Client: The target is the TubC N-terminal docking domain-containing protein from unclassified Autographiviridae.

Target sequence: MITQKDLFARVQALGLTIRKTEGGDYRIAYPFPPGGPLPMRHALKIKERIEAMAAYTDDRDDAYGTAIHMSKPAAVAAAHKALLAAG

Starting nanobody, numbered sequentially along the chain: EVQLVESGGGVVQPGGSLRLSCVASRITFSIYSVAWYRQTPGNQRDWLATIFSDGYTYYADSVKGRFTVSRDNAKNTVYLQMNSLRPEDTALYYCRDGRGRYWGQGTLVTVSS

Folding the sequences together gives this model.
Amino acid sequence: MITQKDLFARVQALGLTIRKTEGGDYRIAYPFPPGGPLPMRHALKIKERIEAMAAYTDDRDDAYGTAIHMSKPAAVAAAHKALLAAG
Amino acid sequence: EVQLVESGGGVVQPGGSLRLSCVASRITFSIYSVAWYRQTPGNQRDWLATIFSDGYTYYADSVKGRFTVSRDNAKNTVYLQMNSLRPEDTALYYCRDGRGRYWGQGTLVTVSS
């Protein structure tokens, strides 16, 4: 069984964010895209799209498998396109 | 609101097969996933498998090769095909929305010797 510390390190190495929610779930999400300053309403739309693509699970093995799926090139390309369309 | 309803549980002999269904309402497909869990009395729920909106699947080692998850988006339904069932697979089986908000009520699978 993967430890929480190892899970976090592995998910972050895949280029994703991870945190544990108050409800005991792991939340895995795409990071806010790098770039210059954005108008507040564009930043809010990007945050909404990141949340729409976020995954929640209370199992560490599922969290890691989910992160692997979200890090595949096709998934990243689709996510990046969705986030840029917000701008 | 999202509701998940499991069905297809029953009594089966060891080595047998069952197919469970999880029917959902009002699910958003942008990053929707469904996970299957099972629970025995006195124990935490164990994750078994997850299927994503694009059809990709992922399995716990304990069921890999025996269980298969699939989905029919037109019916808003996710299936768990369970083969080569063993007495230790006896449990209440749940589906869960990958957004973390909703559980079904469960469907009972009994594998009797």

Consultant: The structures and binding effects here may be plausible, but all are computed rather than measured.

Client: The first variant is F52->W, in CDR2, where the phenylalanine rests against target T66 and H69. How does it fare?

Consultant: It outperforms the starting design in silico and becomes the running best. W52 keeps those contacts and also reaches target M70. Nearby, binder D54 now lies against target H69, and binder Y58 touches and hydrogen-bonds to target D62. The larger ring probably covers this helix more fully.

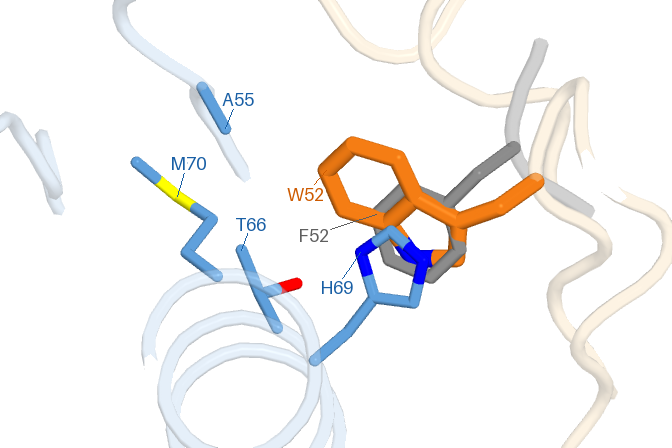
F52->W is shown with the old side chain in gray, the new one in orange, and target A55, T66, H69 and M70 in blue. Each close-up shows one of several predicted models, with close polar atoms joined by dashes; a bond that most other predictions lack is treated as absent in the text.

Client: What about Y58->S? This CDR2 tyrosine lies against target D62 and G65, and hydrogen-bonds to D62 and to the side chain and backbone of T66.

Consultant: The variant underperforms the running best in silico by a wide margin, and no reliable binding position emerges. Serine keeps a hydroxyl, but it is probably too short to reach the same partners, and it has no ring to lay over the helix.

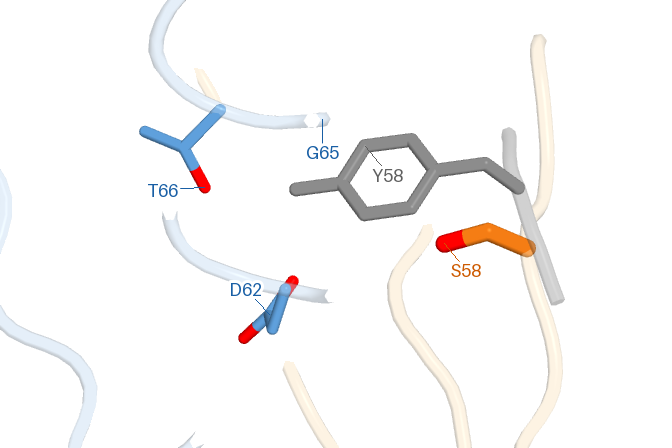
Y58->S is shown beside target D62, G65 and T66.

Client: And W52->Y, replacing the ring that touches target T66, H69 and M70?

Consultant: In silico, it underperforms badly. Y52 still touches T66 and H69, and adds hydrogen bonds to T66, but no longer reaches M70. Binder W47 gains a hydrogen bond to target D62, while binder Y58 loses its contacts with D62 and the T66 backbone. The new polar bonds apparently cannot make up for less nonpolar contact and a disturbed neighbor.

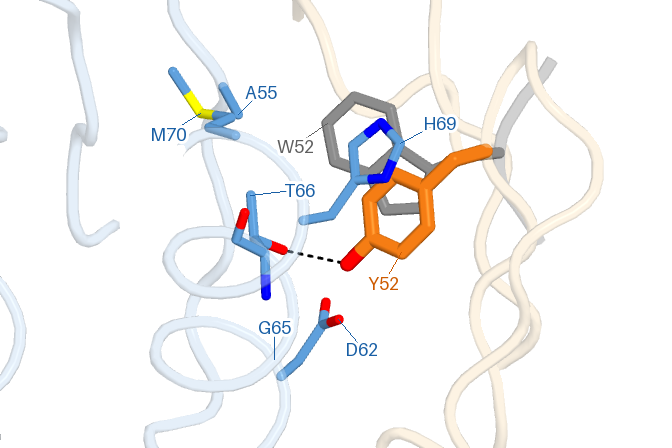
W52->Y appears with target residues including D62, T66, H69 and M70.

Client: In CDR1, Y32 hydrogen-bonds to the backbone of target A52. What does Y32->L do?

Consultant: It comes out about level in silico, so the running best keeps Y32. Leucine makes no lasting target contact, and binder D54 no longer lies against target H69. The bond to A52 seems to contribute little.

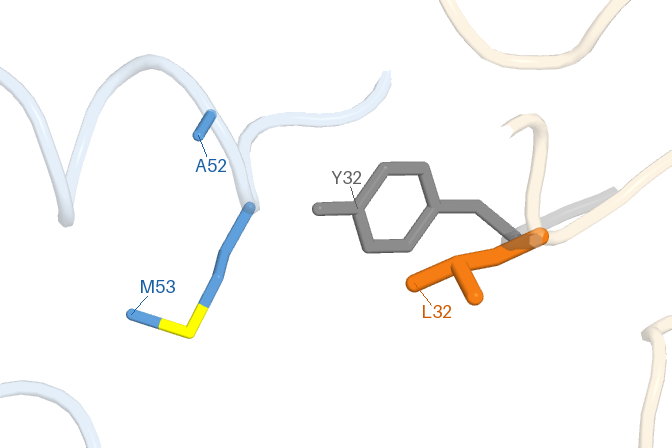
Y32->L is drawn near target A52 and M53.

Client: Suppose that same tyrosine changes by Y32->N, together with R96->N in CDR3, where the arginine forms a salt bridge with target D25.

Consultant: The pair greatly underperforms in silico, leaving the nanobody's placement uncertain. Since position 32 tolerates leucine, losing the charge pair is the likelier cause, though this variant does not separate the edits.

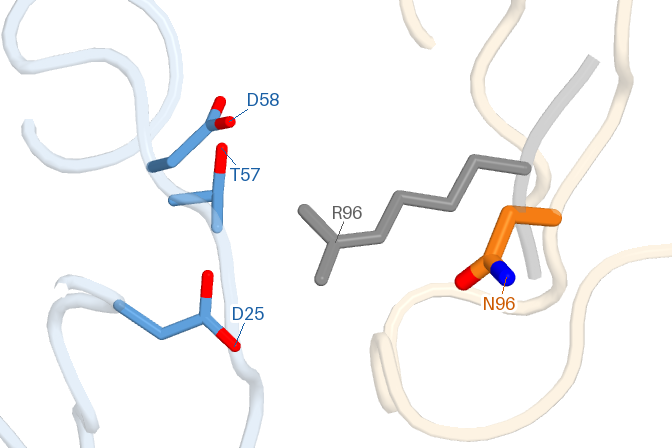
R96->N is shown with target D25, T57 and D58.

Client: How about Y58->D with R96->Y? The old residues contact target D62, G65 and T66, and target D25, respectively.

Consultant: This variant also underperforms heavily in silico, with no dependable model of the complex. It puts a negative charge near target D62 and removes a positive one near D25. Either could be unfavorable on such an acidic surface.

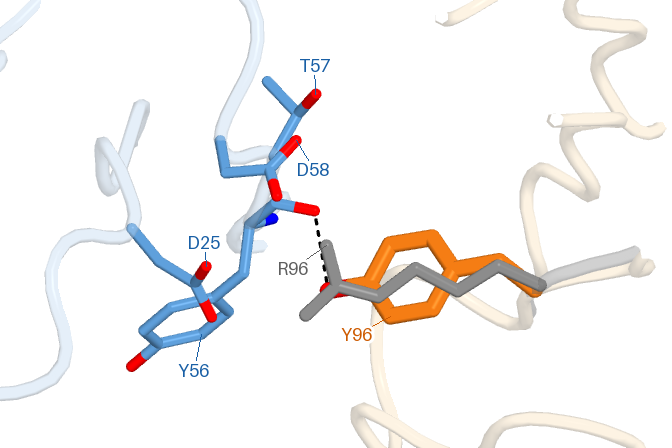
R96->Y is drawn among target D25, Y56, T57 and D58.

Client: Next is S33->L with T50->S. S33 in CDR1 has no persistent target contact, and T50 in CDR2 hydrogen-bonds to target D62.

Consultant: Together they outperform the running best in silico, and both are carried forward alongside W52. L33 just grazes target A55 and T66, while S50 keeps the bond to D62. Leucine may add a little nonpolar cover, or serine may fit more easily, but neither edit can be credited alone.

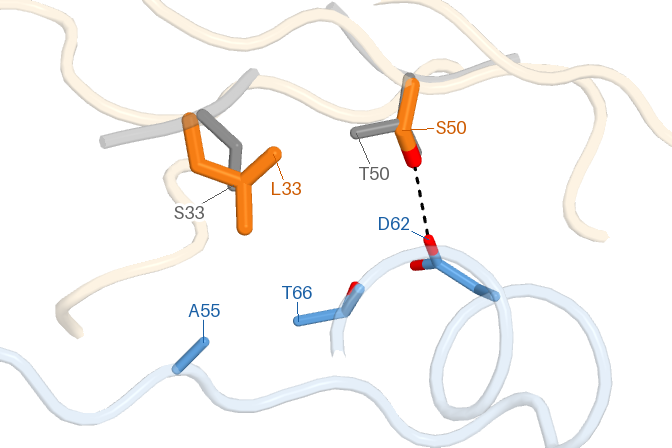
T50->S and S33->L appear with target A55, D62 and T66.

Client: What happens with R96->T by itself, at the salt bridge to target D25?

Consultant: It underperforms the new running best in silico by a long way, and its bound arrangement is unresolved. This isolates position 96: a short, neutral side chain presumably cannot replace arginine's reach and charge.

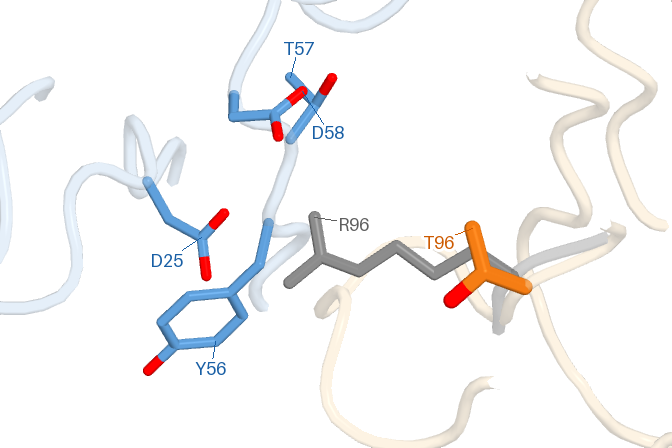
R96->T, laid onto the earlier design's pose, is shown with target D25, Y56, T57 and D58.

Client: With L33 and S50 in place, how does W52->Y do? The tryptophan still touches target T66, H69 and M70.

Consultant: Again it underperforms severely in silico, this time without a trustworthy placement. That fits the idea that this patch favors tryptophan's broader ring.

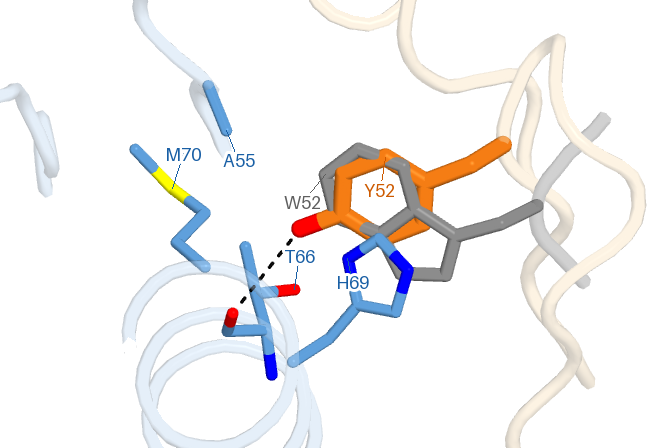
W52->Y is drawn beside target A55, T66, H69 and M70.

Client: The binder's Y56, in CDR2, leans on target H69 and K72. What about Y56->S?

Consultant: That edit underperforms sharply in silico, and the prediction settles on no clear complex. A tyrosine ring can lie against histidine and the carbon chain of lysine, and serine probably offers too little surface to do so.

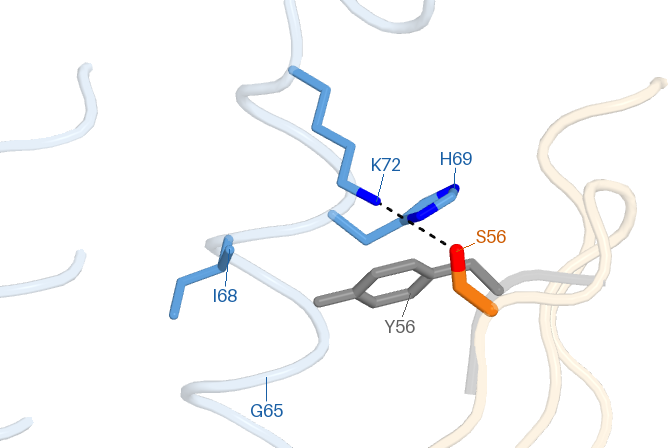
Binder Y56->S is shown with target G65, I68, H69 and K72.

Client: Another variant pairs Y58->R with G98->V. Y58 contacts target D62, G65 and T66, while G98 in CDR3 hydrogen-bonds, backbone to backbone, with the target's Y56.

Consultant: In silico it underperforms by a large margin, with no reliable contacts to inspect. Arginine might seem suited to an acidic patch, but it may not reproduce the ring's fit, and branched valine could hinder the backbone pairing. The two effects cannot be separated here.

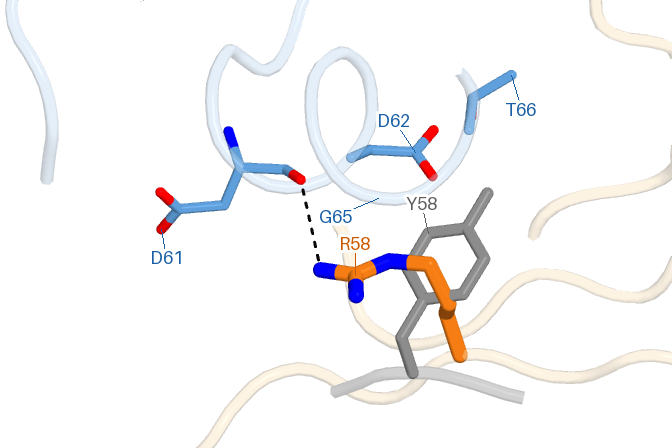
Y58->R appears near target D61, D62, G65 and T66.

Client: And S50->N, where the serine hydrogen-bonds to target D62?

Consultant: The variant strongly underperforms in silico and cannot be placed with confidence. Both threonine and serine make that bond, so the site seems to suit a compact hydroxyl better than a longer amide.

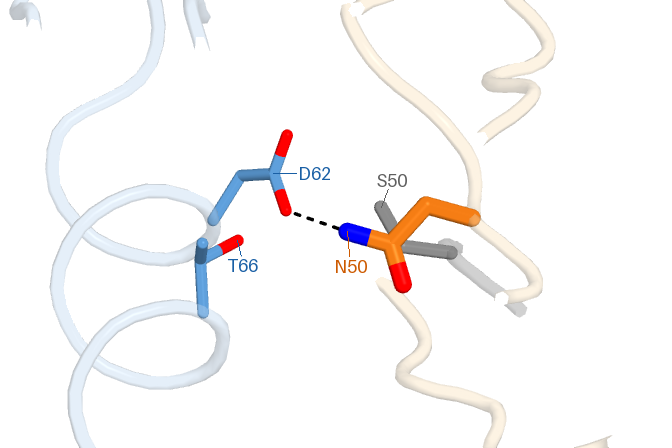
S50->N is shown next to target D62 and T66.

Client: What of binder Y56->T with G98->A? The tyrosine touches target H69 and K72, and the glycine pairs with the backbone of target Y56.

Consultant: This combination underperforms greatly in silico, giving no convincing bound structure. Losing the ring could be enough, as the serine variant at 56 suggests, so it says little about alanine at 98.

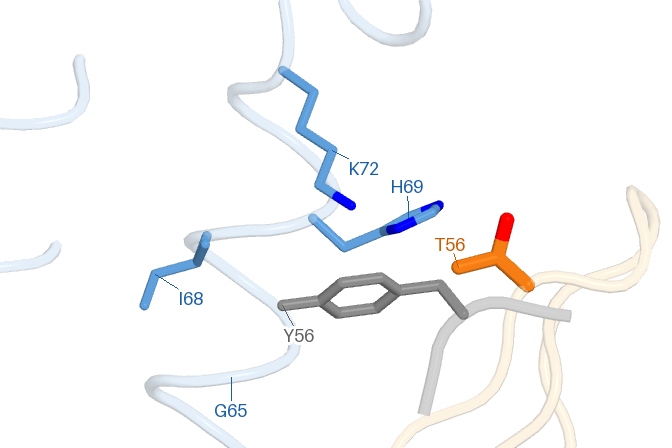
Binder Y56->T is drawn with target G65, I68, H69 and K72.

Client: How does G98->Q fare alone, at that same backbone bond to target Y56?

Consultant: It outperforms the running best in silico and is carried forward. Q98 preserves the backbone bond and adds a hydrogen bond to target D62, while binder R99 now rests against target M53. Glycine is evidently not required. Glutamine's flexible, polar side chain probably reaches the aspartate without disturbing the pairing with the target strand.

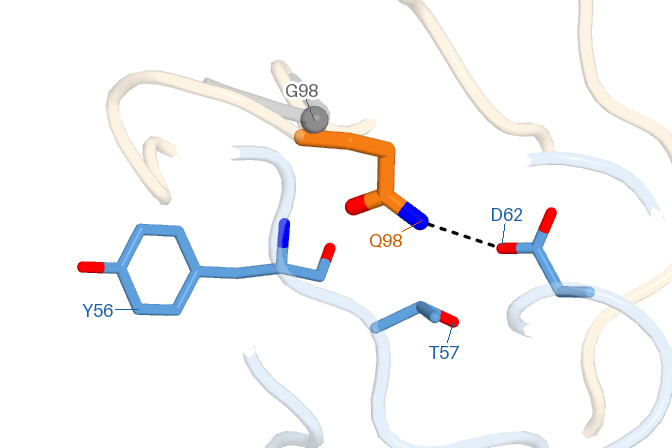
G98->Q appears with target Y56, T57 and D62.

Client: Consider L33->S with D54->S. L33 lightly brushes target A55 and T66, and D54 in CDR2 hydrogen-bonds to target H69.

Consultant: The pair underperforms the new running best in silico by a wide margin. S54 still bonds to H69, but S33 has no stable contact, and binder R99 loses target M53. These modest changes do not fully explain so large a drop, and neither edit can be singled out.

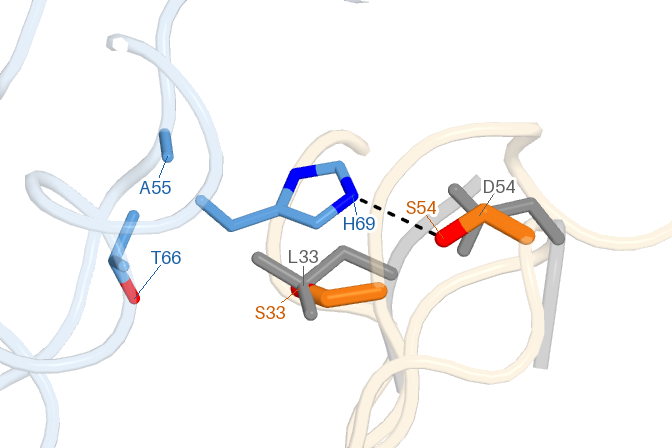
D54->S and L33->S are shown with target A55, T66 and H69.

Client: In CDR3, R101 lies against target Y56. What does R101->L do?

Consultant: It underperforms heavily in silico. Leucine still touches that tyrosine, so the contacts do not explain the result. One possibility is that arginine's charge helps near acidic target residues such as D25.

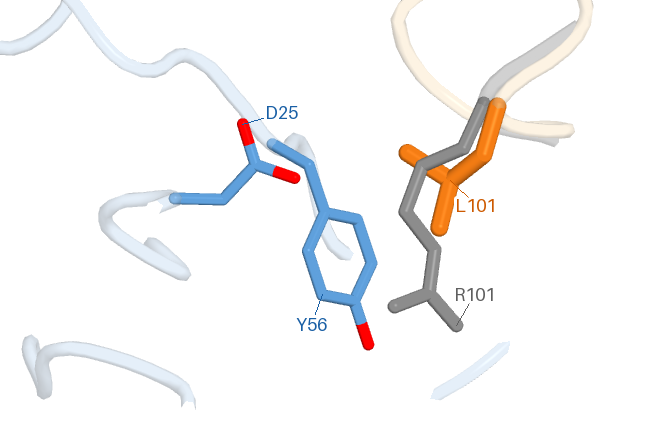
R101->L is drawn beside target D25 and Y56.

Client: Which design is best overall?

Consultant: The one carrying S33->L, T50->S, F52->W and G98->Q, which far outperforms the starting design in silico and has a confidently predicted interface.

Its sequence is: EVQLVESGGGVVQPGGSLRLSCVASRITFSIYLVAWYRQTPGNQRDWLASIWSDGYTYYADSVKGRFTVSRDNAKNTVYLQMNSLRPEDTALYYCRDQRGRYWGQGTLVTVSS

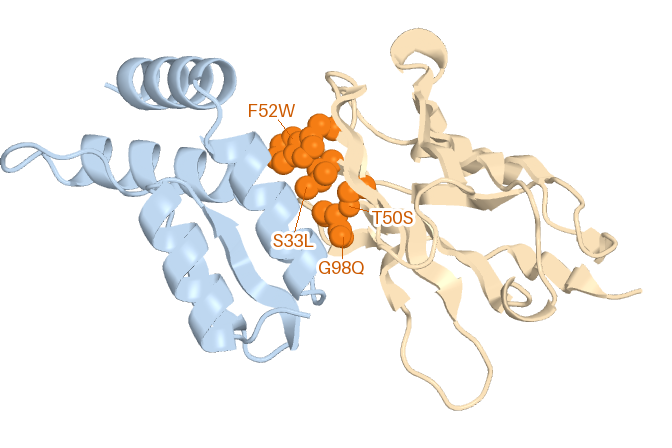
The whole final complex is shown with the target in pale blue, the binder in pale orange, and side chains that differ from the start as orange spheres.

Client: So what does this target want from a binder?

Consultant: The predictions favor aromatic CDR2 side chains along the target helix: W52 against T66, H69 and M70, binder Y56 against H69 and the adjoining K72, and Y58 against D62, G65 and T66.

They also favor hydrogen-bond donors around target D62, including a small hydroxyl at binder position 50 and glutamine at 98, whose backbone pairs with target Y56. Arginine is preferred at 96, for the salt bridge to target D25, and at 101, against target Y56. Binder L33 and D54 are worth keeping, though their separate contributions are unknown. In the framework, Y37 bonds to target D58 and W47 covers target D59, D61 and D62, but no variant tests either.

The predictions disfavor trading the CDR2 rings for small polar residues, placing tyrosine at 52 or asparagine at 50, and giving up the arginine at 96 or 101.